# Reshaping a minibinder for a sensory rhodopsin transducer

We began with a 64-residue minibinder that had no well-defined place to sit on its target, a sensory rhodopsin transducer from Actinomycetes, or possibly one domain of it. All the structures and binding effects we will discuss were computed, and only experiments could confirm them.

The target sequence: MSDTALGHRTWVFSGGNIPPRSTGPEPEMTSRDELCLANTGPVTTEVQVTVLFEDRDPVGPHRLSVPGQRVRHVRVNDLIDPYPVPLGVPYGLVVRSEEPVVAQLTRLDTRDGQLATAVAAGTPVLG

The starting binder: GKRKVKFEAKRDEDKPKDYTEEQLNQIEQALKAYYENDPEQYKRLVDFAKEKLGWEDIKVYEED

In silico complex, binder last:
């Protein structure tokens, strides 16, 4: 339906890796990857996140929701059921939602006193 | 301080799970890491291990 929802229902992130160590106050300075989702439409959307690896089968889906007219920042570290995302292991994400959303992945890396950040927009799957 | 972090648990050998030994090892490693770095996440992961893996008496502690 052509409504106020912007974005796409499928997004892929080809790169991720949660740093296994942190420096600084917990939890604010805990190293993390965050999946950030914007739902510009009027209704709550369910979201499924599948994790891909270099050397093992995918796991998932992890399930969450984003209320309409809201953003939600979810630490990839906090995706536990059905299987917690391993620390220090390269991974990718396939993000599927019932309504169109816009997605990005951010990283905070505080290992060894660093304060390193990165932001990557997701790759939408068109069609 | 961060000394040696140890993990102990009782496992229900009569109720096998749909996880590989490698996956179980990684959950153990995550418990040890979150014990040190994120106590709230540690608690959530302990709950997951009890409910999904049948682990009991889960303990992570420092020992020198």
């Amino acid at each position: 339906m052509s409504d106020t929802a912007l974005g796409h229902r499928t997004w892929v992130f080809s790169g991720g890796n949660i740093p296994p160590r942190s420096t600084g106050p917990e939890p604010e300075m805990t190293s993390r990857d965050e999946l950030c989702l914007a739902n510009t439409g009027p209704v709550t959307t369910e979201v499924q996140v599948t994790v891909l690896f270099e050397d093992r089968d995918p796991v998932g889906p992890h399930r969450l929701s984003v209320p309409g007219q809201r953003v939600r920042h979810v630490r990839v570290n906090d995706l536990i059921d059905p299987y917690p995302v391993p620390l220090g292991v390269p991974y990718g994400l396939v993000v599927r939602s019932e309504e169109p959303v816009v997605a990005q992945l951010t990283r905070l890396d505080t290992r060894d006193g660093q304060l390193a950040t990165a932001v990557a927009a997701g790759t939408p799957v068109l069609g | 301080g961060k000394r040696k972090v140890k993990f102990e648990a009782k496992r229900d050998e009569d109720k096998p799970k749909d996880y590989t030994e490698e996956q179980l090892n990684q959950i153990e490693q995550a418990l040890k890491a979150y014990y040190e770095n994120d106590p709230e996440q540690y608690k959530r992961l302990v709950d997951f291990a009890k409910e999904k893996l049948g682990w009991e008496d889960i303990k992570v502690y420092e020992e020198d």

Each step mutated the best design so far. Mutated positions always belong to the binder.

## Step 1: Y to H at 19, R to L at 44, F to L at 48

We first changed Y to H at loop position 19 and, in the second helix, R to L at 44 and F to L at 48. None had an identifiable partner. The variant ranked about level with the start and was just as hard to place.

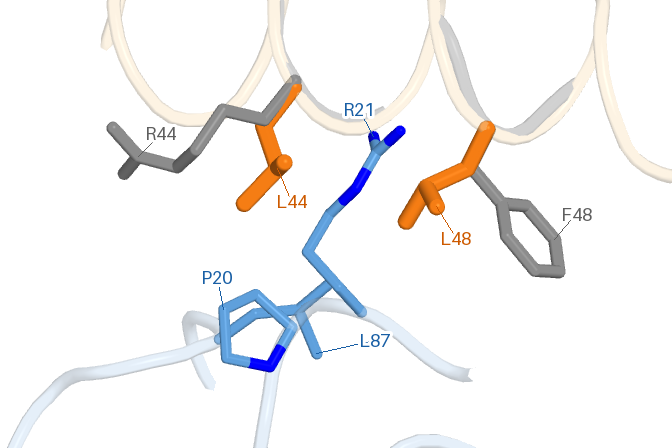
Mutations at 44 and 48 near target P20, R21 and L87, with the old binder overlaid on the new pose, old side chains gray, new ones orange and target residues blue. These views use one predicted model apiece and draw its polar contacts as dashes; a bond that most other predictions lack is treated as absent in the text.

## Step 2: E to D at 22

Changing E to D at position 22 shortened a first-helix acid with no known contacts. The ranking hardly moved, and the binder remained unplaced.

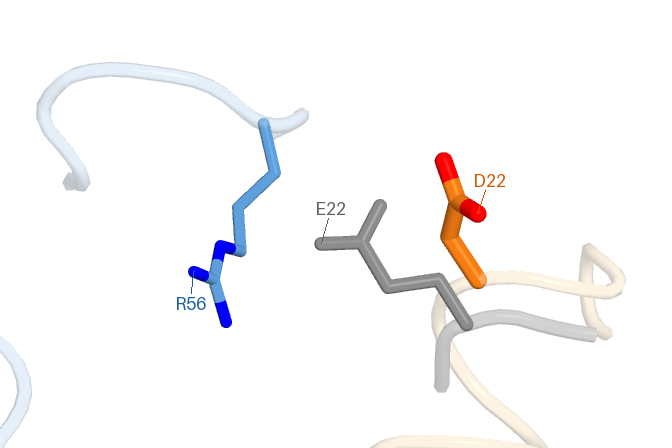
E to D at position 22, with target R56.

## Step 3: Q to T at 26, Y to F at 34, D to N at 38

Next came Q to T at position 26 and Y to F at 34, in the first helix, with D to N at loop position 38. Their contacts were unknown. This variant scored below the start, and without a reliable pose we could not say why.

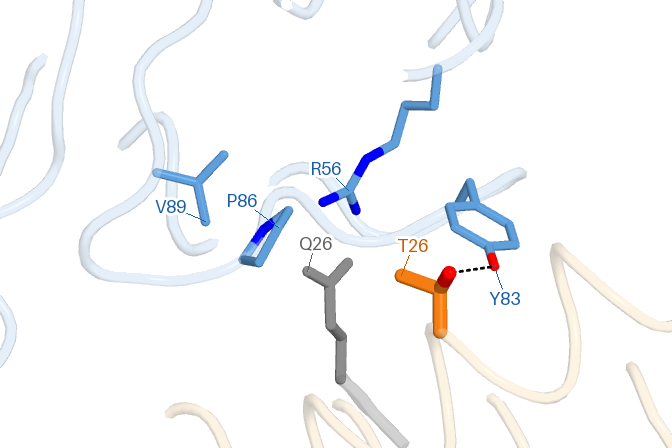
Q to T at position 26, with target R56, Y83, P86 and V89.

## Step 4: I to F at 27, R to N at 44, F to I at 48

Here we changed I to F at position 27, R to N at 44 and F to I at 48, all without established partners. Predicted binding was essentially unchanged, and the placement stayed uncertain.

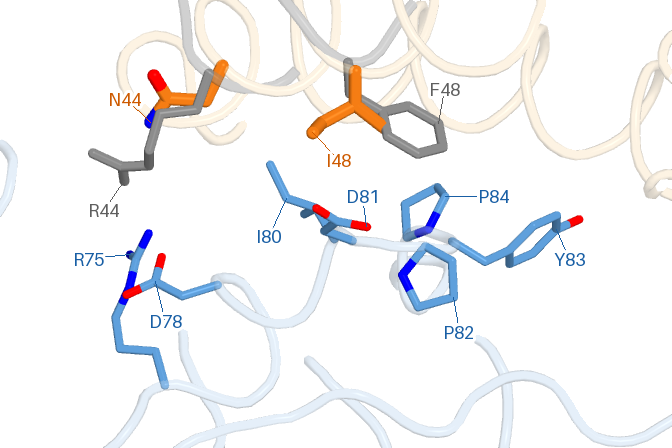
Mutations at 44 and 48, with target R75, D78 and I80 through P84.

## Step 5: L to V at 45, K to P at 52

The second helix received L to V at position 45 and K to P at 52, neither with known contacts. The result scored about the same. Proline often disrupts helices, but we had no defined interface on which to judge that.

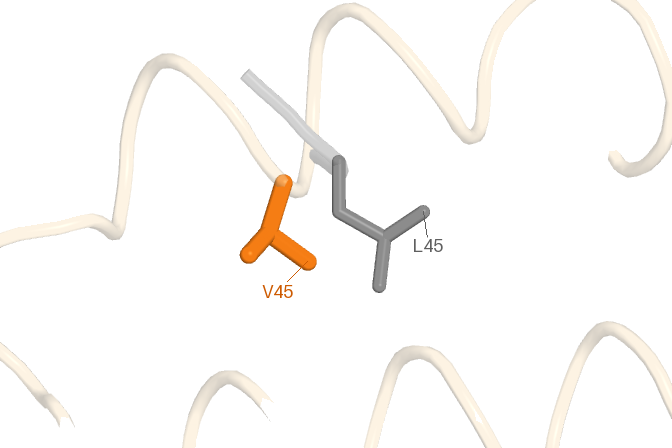
L to V at position 45, with the old binder overlaid on the new pose and no target residue close enough to draw.

## Step 6: D to N at 38, K to M at 52

D to N at position 38 and K to M at 52 removed opposite charges whose partners were unknown. The ranking held steady, again with no convincing pose.

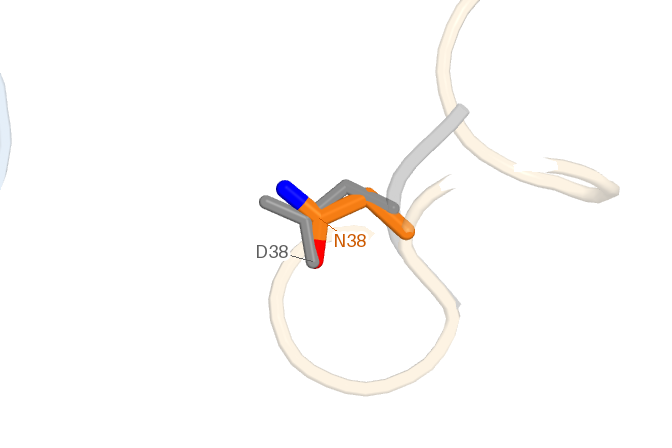
D to N at position 38, with the old binder overlaid on the new pose and no target residue close enough to draw.

## Step 7: A to W at 33

A to W at position 33 put a bulky ring in place of a first-helix methyl group with no assigned contact. The mutation was predicted to diminish binding. With neither design reliably placed, the cause stayed open.

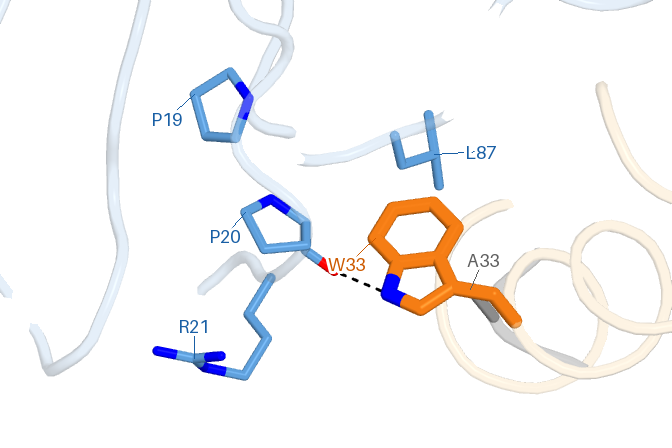
A to W at position 33, with target P19, P20, R21 and L87.

## Step 8: Q to R at 41

Q to R at position 41 added a positive charge to the second helix, where the glutamine had no identifiable partner. The variant ranked better than the start and became the best design so far.

Now we had a pose to read. R41 formed a salt bridge with target D78 and lay against N77 and I80. The charge pair probably helped anchor the helix, despite the like charge of target R75 nearby.

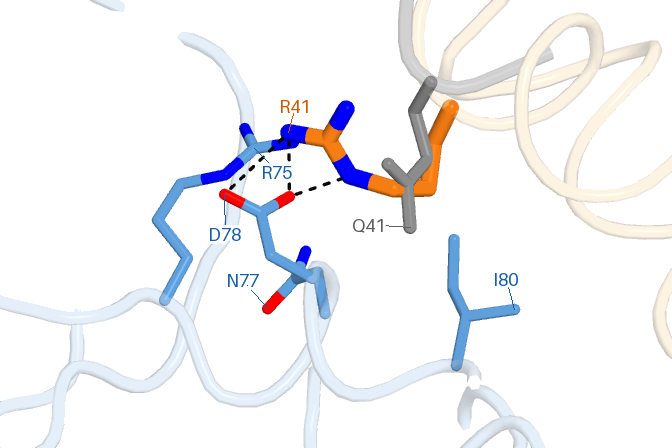
Q to R at position 41, with target R75, N77, D78 and I80.

## Step 9: I to N at 27, Y to F at 34, R to I at 44

We then changed I to N at position 27, Y to F at 34 and R to I at 44. I27 had rested on target P84. Y34 had touched L87 and hydrogen-bonded to the backbone of N77 and V85, while R44 had paired with D78 and touched I80.

The variant scored far below the best design so far, and the pose dissolved. Losing a hydrophobic contact, a hydroxyl and a charge together probably cost too much, though we could not apportion the blame.

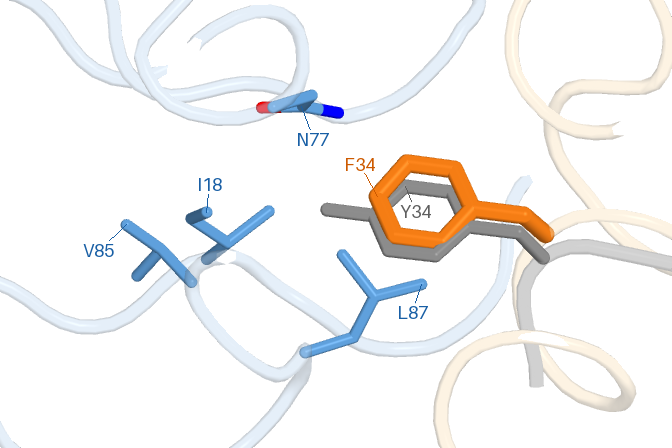
Y to F at position 34, with target I18, N77, V85 and L87.

## Step 10: L to I at 45, F to W at 48

L to I at position 45 and F to W at 48 altered neighbors on the second helix. L45 had touched target P84, and F48 had covered I80, D81 and P82. The modelled interface improved greatly, and we carried both mutations forward.

I45 now reached I80 as well as P84. W48 kept the old contacts, extended to P84 and hydrogen-bonded to D81. Tryptophan offers a broad ring and an NH donor, which plausibly suited this proline-rich, acidic loop, although neither mutation was tested alone. Elsewhere, binder N37 settled against target P20, and binder D38 lost its salt bridge to R75.

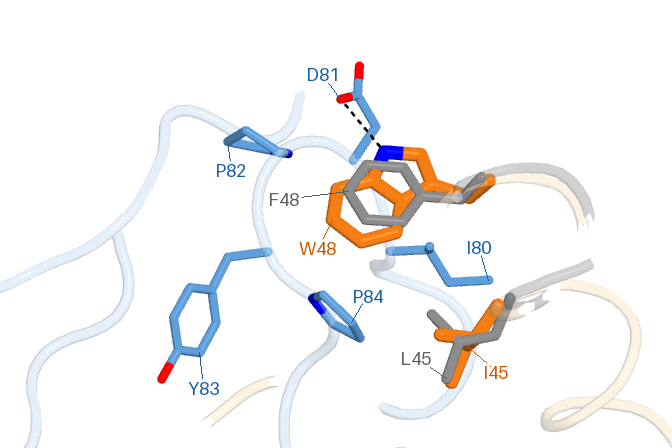
Mutations at 45 and 48, with target I80, D81, P82, Y83 and P84.

## Step 11: Q to D at 26, Y to H at 34

Consider Q to D at position 26 with Y to H at 34. Q26 had leaned on target R56 and hydrogen-bonded to Y83, while Y34 had bonded to the V85 backbone and touched L87. Together, the mutations were predicted to diminish binding sharply.

D26 kept the Y83 bond and gained a salt bridge with R56. H34 still touched L87 but lost the backbone bond, and binder N37 no longer packed against P20. The likelier culprit was histidine, too short to reach where the tyrosine hydroxyl had.

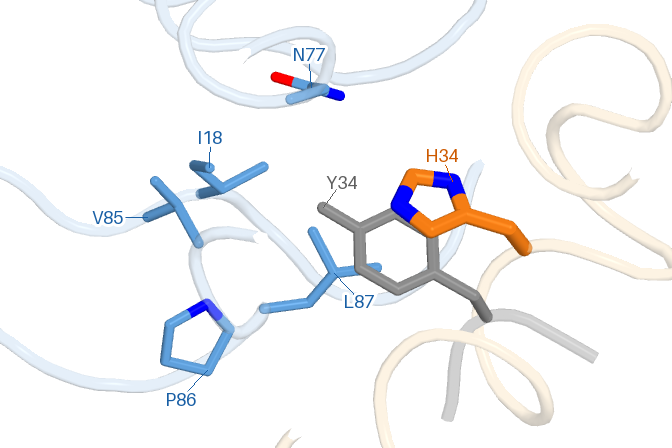
Y to H at position 34, with target I18, N77, V85, P86 and L87.

## Step 12: R to S at 44, W to Q at 48

Next we changed R to S at position 44 and W to Q at 48. R44 had touched target I80 and paired with D78, and W48 had spanned I80 to P84, bonding to D81. The variant ranked far worse and could no longer be placed reliably. Presumably these smaller polar residues could not replace the charge and the aromatic surface.

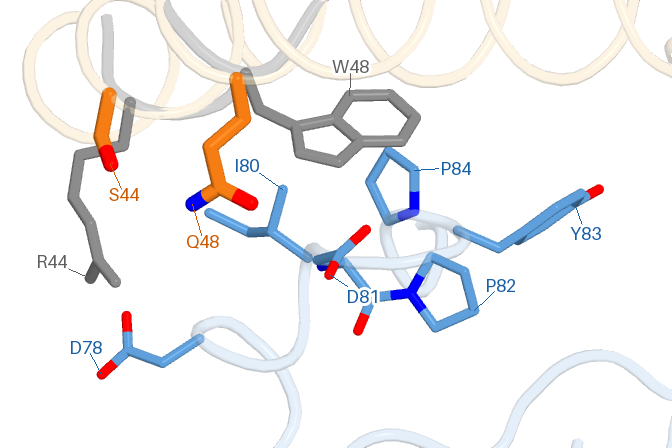
Mutations at 44 and 48, with the variant overlaid on the earlier pose beside target D78 and I80 through P84.

## Step 13: A to Q at 33

A to Q at position 33 lengthened a residue that had only grazed target L87. The design scored about level, so alanine stayed. Q33 lay against L87 and hydrogen-bonded to its backbone, and binder N37 also reached L87. Perhaps ordering a flexible side chain cost as much as these contacts returned.

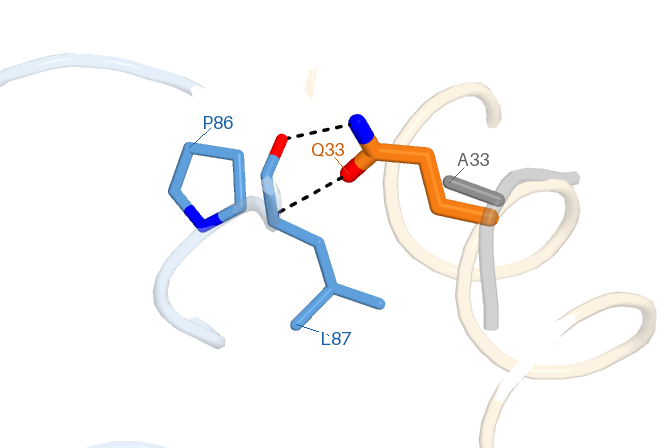
A to Q at position 33, with target P86 and L87.

## Step 14: A to I at 30, N to Y at 37, E to I at 40

Here we changed A to I at position 30, N to Y at 37 and E to I at 40. A30 had touched target P86, N37 had rested on P20 and bonded to its backbone, and E40 had no lasting partner. The trio was predicted to boost binding and became the best design so far.

I30 spread across Y83, P84 and P86. Y37 gave up the backbone bond but covered P20 and R21, while I40 merely brushed target E26. Binder Y34 and D38 gained contacts with N77, W48 reached Y83, and R44 left I80. Fuller packing against the target's rings was a likely reason, though no single mutation could take the credit.

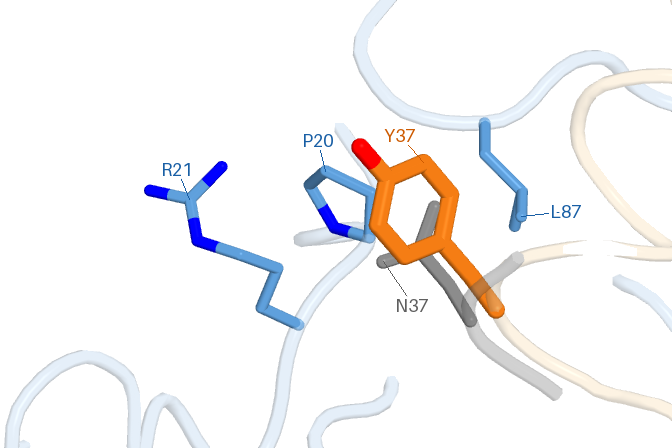
N to Y at position 37, with target P20, R21 and L87.

## Step 15: Q to D at 26, A to Q at 33, E to S at 56

We combined Q to D at position 26, A to Q at 33 and E to S at loop position 56. Q26 had contacted target R56 and Y83, A33 had grazed L87, and E56 had no regular partner. The modelled interface was about as good as before, and none was kept.

D26 again paired with R56 and bonded to Y83, Q33 bonded to the L87 backbone, and S56 stayed free. Binder Q23 added a backbone-mediated bond with Y83. Since aspartate was tolerated here, suspicion for step 11 fell more firmly on position 34.

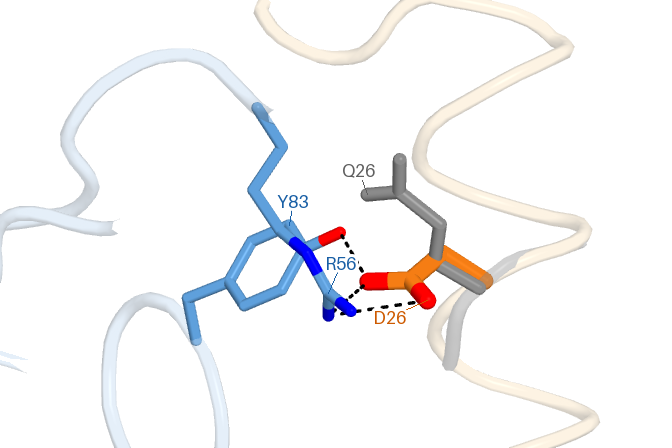
Q to D at position 26, with target R56 and Y83.

## Step 16: I to L at 27, R to Y at 44

I to L at position 27 and R to Y at 44 changed a residue resting on target Y83 and P84 and another paired with D78. The modelled interface deteriorated.

L27 kept the same partners, whereas Y44 traded the salt bridge for contact with I80. Binder Y19 and Q23 gained contacts with Y83, but Q26 lost its bond there. The missing charge seemed the likeliest cause, although leucine's different branching could have contributed.

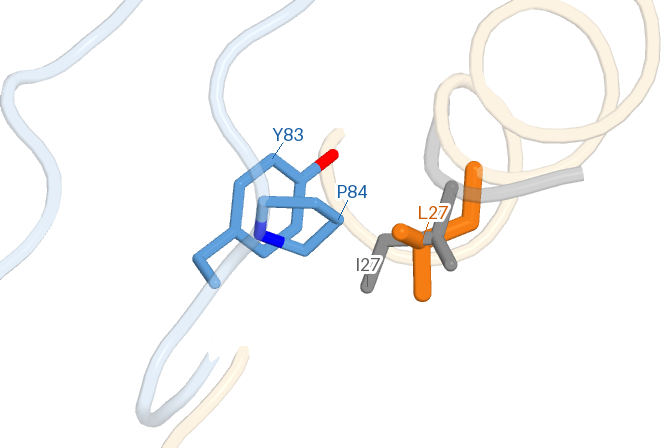
I to L at position 27, with target Y83 and P84.

## What this target wants from a binder

The best design overall came from step 14. It ranked far better than the start, with a confidently predicted interface, and carried I30, Y37, I40, R41, I45 and W48.

Its sequence: GKRKVKFEAKRDEDKPKDYTEEQLNQIEQILKAYYEYDPIRYKRIVDWAKEKLGWEDIKVYEED

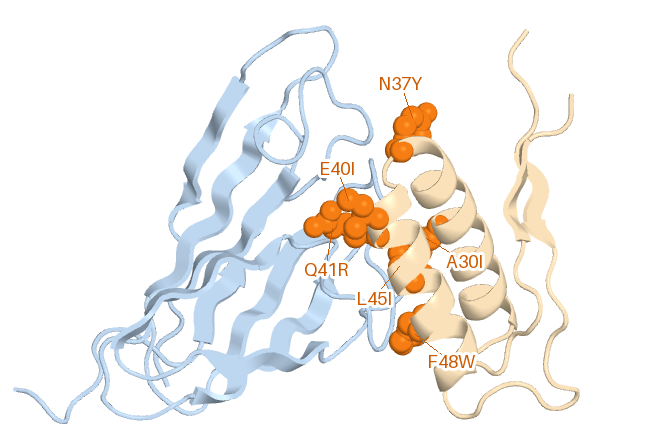
The final complex, with the target pale blue, the binder pale orange and the side chains that differ from the start as orange spheres.

The predictions favored two helices gripping the target loop from N77 to L87. Its proline-rich stretch was best served by branched hydrophobic residues at binder positions 27, 30 and 45, and by tryptophan at 48, which both packed and bonded to D81. Its acids favored positive partners, with binder R41 and R44 at D78 and K52 at D81. Tyrosine suited position 34, reaching the V85 backbone, and position 37, covering P20 and R21. Position 26 accepted glutamine or aspartate beside target R56 and Y83.

Once the binder had a pose, every variant that replaced Y34, R44 or W48 ranked worse, though always alongside other mutations. The predictions therefore argued against giving up that hydroxyl, that charge or that broad ring, while extra polar contacts at 26 and 33 brought no clear gain.